# Tuning a nanobody against nucleoside diphosphate kinase

The target is nucleoside diphosphate kinase from Hyphomicrobiales.

Target sequence: MSTERTFAMIKPDATRRHLVGQILEMAGAAGLHVRAMKRLRLDDQDASLMYAEHEGKPWLPEQIAYMTSGAVVAIVFEGQDAITRWRSLMGPTDHTKAPAGTIRNKFAISYRENSVHGSDSPEAAKREIPLFFASSEIA

Starting nanobody, numbered sequentially along the chain: QVQLQESGGGLVQPGGSLRLSCAASGFVSGILIWRWYRQAPGEEREFVAFIYASDGSTNYADSVKGRFTISRDNGKNTLYLQMNSLKPEDTAVYFCVAYRSVLNRSWGQGTQVTVSS

The predicted pose of the binder on its target:
Amino acid sequence: MSTERTFAMIKPDATRRHLVGQILEMAGAAGLHVRAMKRLRLDDQDASLMYAEHEGKPWLPEQIAYMTSGAVVAIVFEGQDAITRWRSLMGPTDHTKAPAGTIRNKFAISYRENSVHGSDSPEAAKREIPLFFASSEIA
Amino acid sequence: QVQLQESGGGLVQPGGSLRLSCAASGFVSGILIWRWYRQAPGEEREFVAFIYASDGSTNYADSVKGRFTISRDNGKNTLYLQMNSLKPEDTAVYFCVAYRSVLNRSWGQGTQVTVSS
């Protein structure tokens, strides 16, 4: 039975180009089912929670500026091997190396403006999901 | 709501040590992340350290790494910042912050730390 959840996010470059629907369609076709979703605008402190392990890095202020530059859509997906499945659908961070059929091959603009985020491990999902969703918000 | 109260600030000589405390009260269950920030006069608020409540993992700003230690008292809902080898550049008001989620955080009122000869 499918029992794994992952945290996902649609980033500002994708939201401002109105790509949310297309990205959700790709996820559904890959067997990932939405269990929670919210559109929000992050401030610097909330965006920095996603990059806590990178505090102090010289590139971090630019990343936070990007993540706060527009709306994001936070999502909980559920499905078999959802963490691996979502990350495979995303493609690698360097979109020029992303396989055809991945989100980043289709939509990413650059290494930084790469459209989507996904938890990279079960531990990351356990930390990220409750940051964005109360358990009662996950159906 | 979570109420946070910092204490332990004061005047100290360069090279000295202080231990800051942040006591949480009110609805303290469900706090996921604790942070320390600091703010010097006329400057933007600066990240100092954080700790995950779930597994105790920590991270620090490069400017304080190796000198400051963030920790929690598991039974008391108290956050600590042990500050060693203090420098004049550490002079600031220090704030603790507790996060129950994005868009759901509480700040303390701050405690002054002054490092001068």

All structures and binding outcomes here are computed predictions, not measurements.

## The CDR1 and CDR2 side

Introduce L32E+Y52V and you get a large decline in predicted binding. In the starting nanobody, L32 rests against target P130 and L131, and Y52 lies against target R127. The mutant cannot be placed reliably, so there are no new contacts to read. A carboxylate probably suits that nonpolar patch poorly, but either change could be responsible. The starting design remains the incumbent.

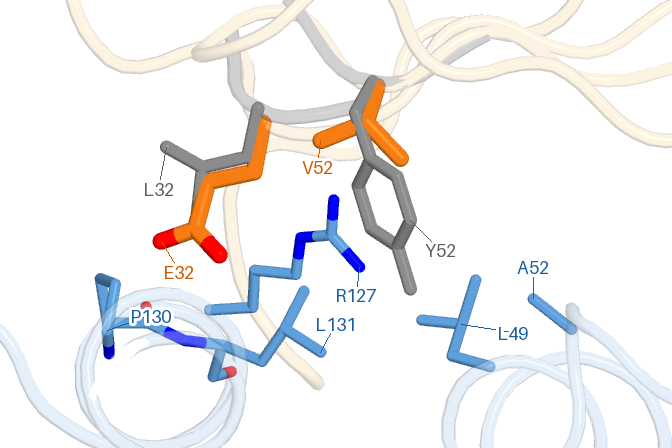
L32E+Y52V laid onto the earlier pose near target R127, P130 and L131, with old side chains gray, new ones orange and target residues blue. Throughout, dashed lines are the polar contacts of just the one model drawn; the text goes by what most predictions agree on, which may be fewer bonds.

For Y52R, the predicted consequence is a gain in binding. Arginine keeps the tyrosine's contact with target R127 and adds a salt bridge to target E53. That puts two positive charges close together, and binder D55 loses its own salt bridge to target R127, but the new pairing apparently outweighs both costs. Y52R is carried forward.

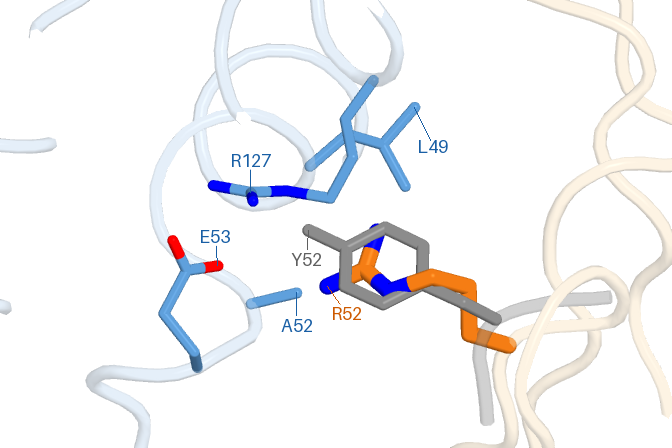
Y52R beside target A52, E53 and R127.

Next is R35T, which is modelled as a much looser binder than the incumbent. Binder R35 hydrogen-bonds to both the backbone and the side chain of target S48. With threonine, no dependable pose emerges. It can still donate a hydrogen bond, but is probably too short to replace the arginine's.

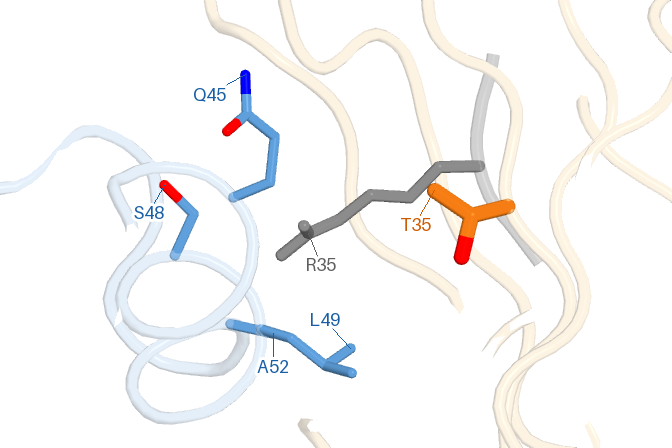
R35T near target Q45, S48 and L49.

Take R35L+F50I, and the predicted call is sharply reduced binding. Leucine cannot make R35's side-chain hydrogen bonds to target S48, and isoleucine replaces a ring that sits against target A52. Again the model finds no convincing placement. The previous mutant makes position 35 the natural suspect, though F50I may contribute.

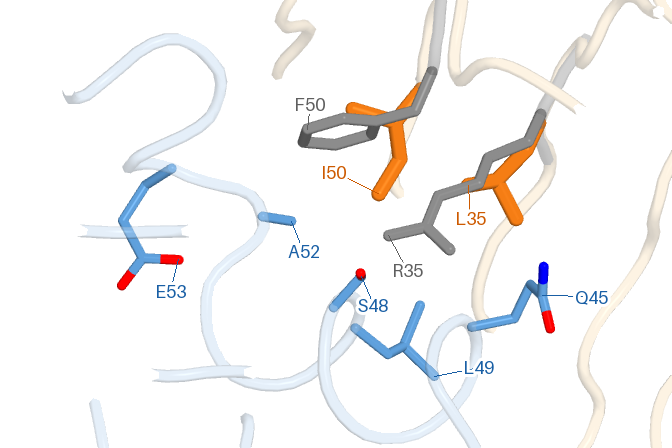
R35L+F50I with target S48, L49, A52 and E53.

## CDR3 and the face beside it

Per the model, R100A+L103K improves recognition of the target. Binder position 100 only grazes target P130, before and after. L103 leans on target L40 and hydrogen-bonds through its backbone to target D46. Lysine gives up the first contact but keeps that bond, while adding a salt bridge and packing with target D46 and a hydrogen bond to the backbone of target R41. Binder Y37 also gains a hydrogen bond to target Q45. The contacts point toward the lysine, although neither change is tested alone. Both join the incumbent.

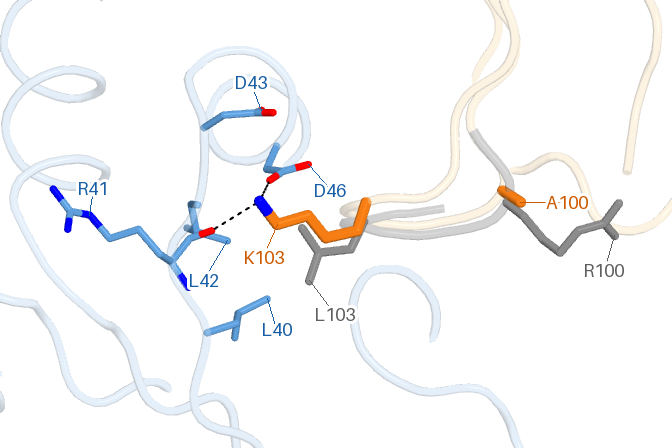
R100A+L103K with target L40, R41, D43 and D46.

R35M+S101T makes predicted binding far weaker. In this incumbent, R35 has a salt bridge to target E55 as well as its hold on target S48, while binder S101 touches target L131. The mutant gives no trustworthy pose. Methionine is long but lacks the charge and hydrogen-bond donors, which suggests that length alone is insufficient, with the caveat that S101T comes along too.

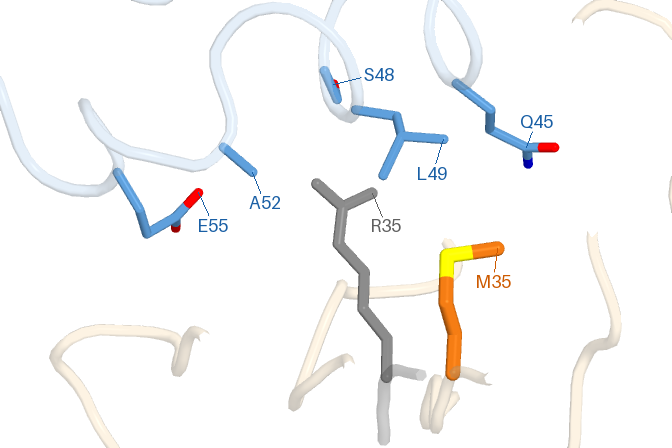
R35M near target S48, A52 and E55.

Put in Y99W and predicted binding declines. Binder Y99 hydrogen-bonds to target Q45 and sits against target L49. Tryptophan touches both, but its hydrogen bond goes to target D46. Meanwhile, binder S101 loses its packing against target L131, and binder K103 against target D46. The larger ring may be disturbing the rest of the loop, and tyrosine stays.

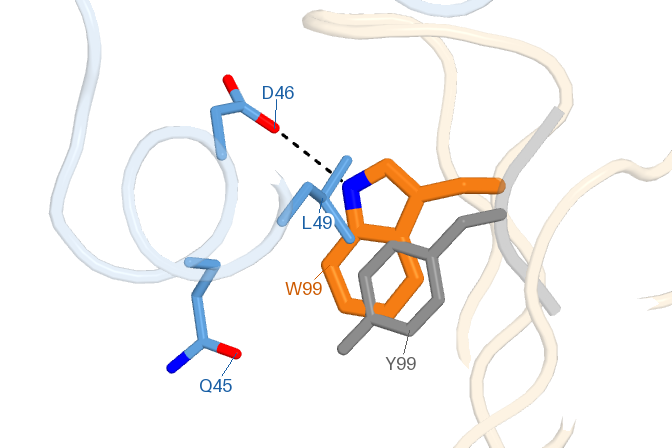
Y99W among target Q45, D46 and L49.

## Around target E53 and E55, and out to P130

The computed effect of F50R on complex formation is a gain. Phenylalanine simply rests on target A52. Arginine keeps that contact, hydrogen-bonds to the same residue's backbone, and lies along target E55 to form a salt bridge. Binder N59 also picks up a hydrogen bond to target E55, and binder Y99 settles against target Q45. Arginine seems to suit this spot because its stalk can pack while its tip answers the acid. F50R is kept.

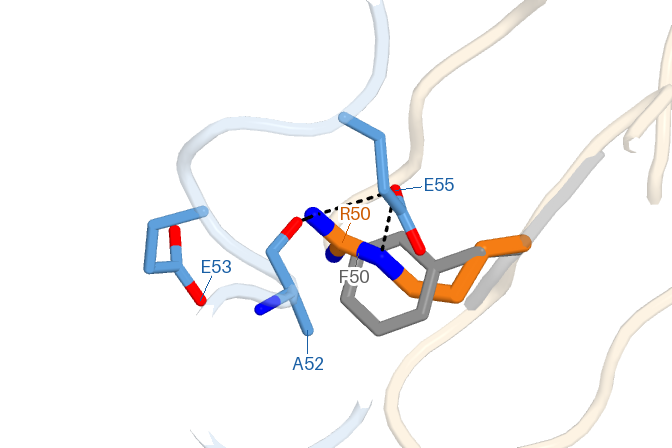
F50R facing target A52, E53 and E55.

With R52N+N59D, the result is a much looser predicted binder than the incumbent. Binder R52 had engaged target E53 and R127, whereas asparagine makes no lasting contact. Binder N59 had hydrogen-bonded to the backbone and side chain of target E55, whereas aspartate only brushes target A52 and E55. At target Q45, binder Y37 and Y99 each lose a contact, while binder R105 gains a hydrogen bond. Removing a positive charge and adding a negative one beside two glutamates is a plausible cause, though the shares cannot be separated.

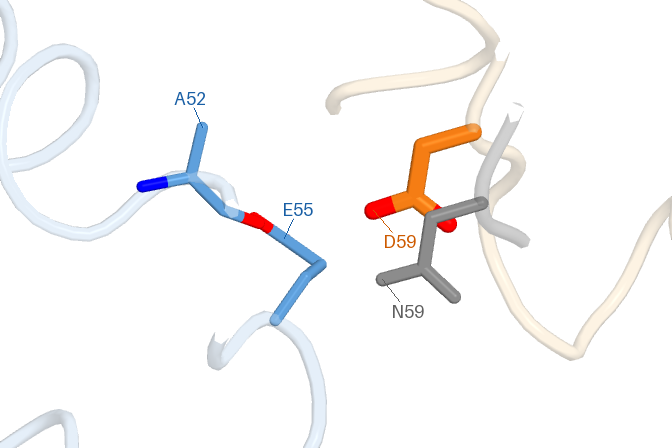
N59D next to target A52 and E55.

For L32M, the predicted call is reduced binding. Methionine touches target P130 and L131 just as leucine does, so the contacts do not explain the difference. The incumbent keeps leucine.

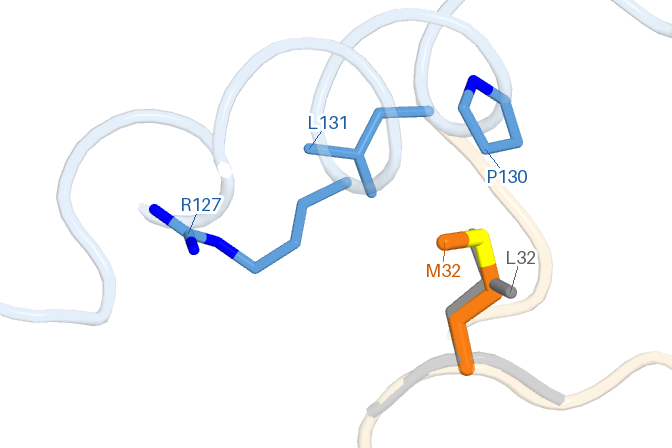
L32M near target R127, P130 and L131.

According to the model, N59F severely impairs recognition. The ring lies against target E55 and G56, but the asparagine's hydrogen bonds are gone. Packing is also lost between binder R50 and target E55, binder R52 and target R127, and binder Y99 and target Q45. Nonpolar bulk looks like a poor trade for an amide in this polar network.

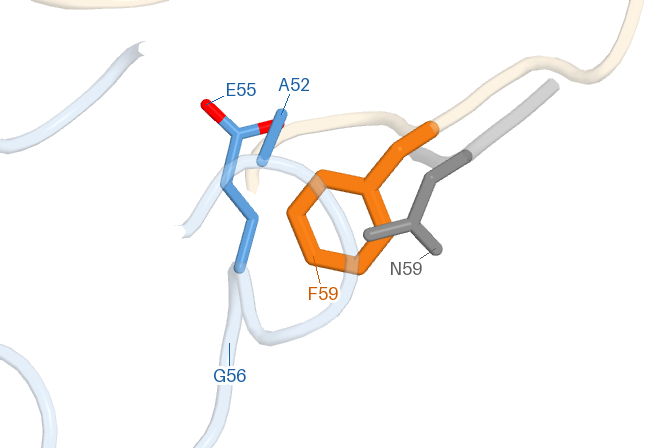
N59F with target A52, E55 and G56.

## Across CDR3 and CDR2

A100L+K103E makes modelled binding much weaker. Leucine at binder position 100, like alanine, hardly reaches target P130. Glutamate at 103 keeps the backbone hydrogen bond to target D46 and touches target L40, but loses the lysine's salt bridge and its bond to target R41. Binder R35 and R50 also lose packing against target S48 and E55, respectively. Reversing the charge near target D43 and D46 is the likelier cause, although A100L cannot be excluded.

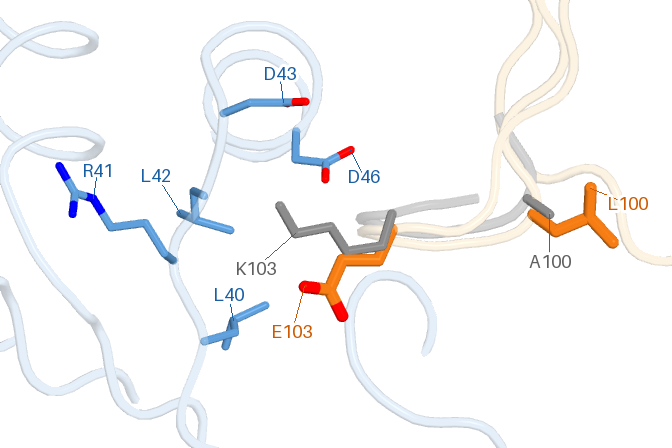
A100L+K103E with target L40, R41, D43 and D46.

Bring in R50P+Y99L and you get a steep drop in predicted binding. Proline still touches target E55, but without the arginine's salt bridge or its bond to target A52. Leucine only skims target Q45 and L49. Further off, binder L32 leaves target P130 and L131, and binder R35 loses its bond to the backbone of target S48, though binder R105 gains one to target Q45. Such scattered losses suggest a shifted fit, which either change might cause.

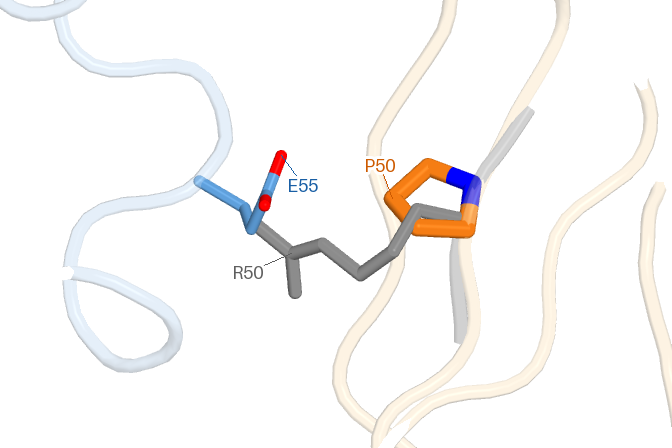
R50P beside target E55, with the old binder laid onto the new pose.

For Y99I, the computed consequence is a large loss of binding. Isoleucine keeps the contact with target L49 but neither touches nor hydrogen-bonds to target Q45. Binder I33 and R35 also lose packing against target L49 and S48, respectively. Together with the tryptophan and leucine mutants, this suggests that the site rewards tyrosine's particular reach and hydroxyl more than hydrophobicity as such.

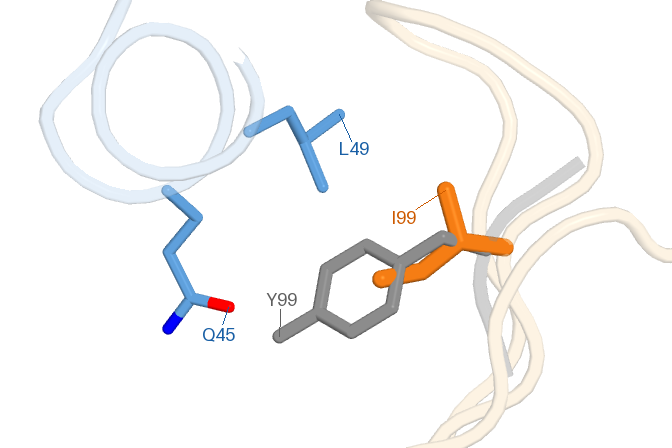
Y99I near target Q45 and L49.

Now consider R50K+R52Y, which is predicted to bind far more loosely than the incumbent. Lysine keeps the packing and backbone hydrogen bond at target A52 but misses target E55, and binder N59 loses its bonds to that glutamate too. Tyrosine still touches target R127, and binder D55 regains its salt bridge there, but the bridge to target E53 disappears. Binder I33 also comes off target L49. Undoing Y52R probably explains part of the loss, and the contacts hint that positive charge alone is insufficient at position 50. Neither change is kept.

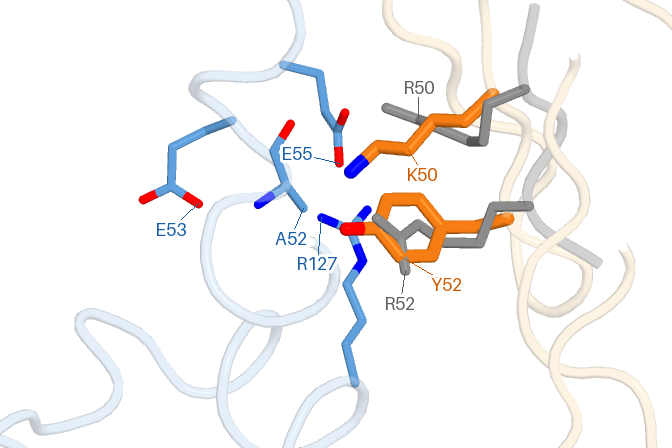
R50K+R52Y with target A52, E53, E55 and R127.

## The whole interface

The best design carries F50R+Y52R+R100A+L103K. It is predicted to bind far better than the start, with a confidently modelled interface.

Final sequence: QVQLQESGGGLVQPGGSLRLSCAASGFVSGILIWRWYRQAPGEEREFVARIRASDGSTNYADSVKGRFTISRDNGKNTLYLQMNSLKPEDTAVYFCVAYASVKNRSWGQGTQVTVSS

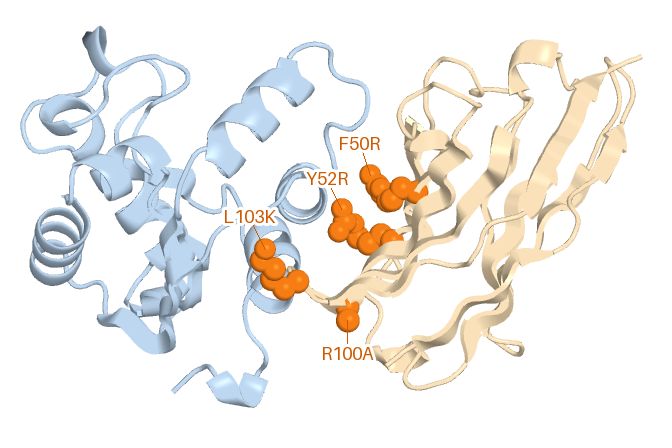
The final complex, with the target pale blue, the binder pale orange and side chains that differ from the start as orange spheres.

The predictions favor long, positively charged side chains facing this target's acids: R50 at target E55, R52 at target E53, and K103 at target D46, though K103 is only tested in paired changes. They also favor specific hydrogen bonders: R35 at target S48, N59 at target E55, and Y99 at target Q45.

On the nonpolar patch at target P130 and L131, leucine is the preferred residue among those tried at binder position 32. Binder V102 contacts target L131 and F132, and binder R105 pairs with target D43 and D46, but neither is varied, so their importance is untested.

The predictions argue against replacing binder R35, using an aliphatic residue or a larger ring at 99, or putting phenylalanine at 59. On the weaker evidence of paired changes, they also disfavor acids at binder positions 32, 59 and 103, and lysine or proline in place of R50.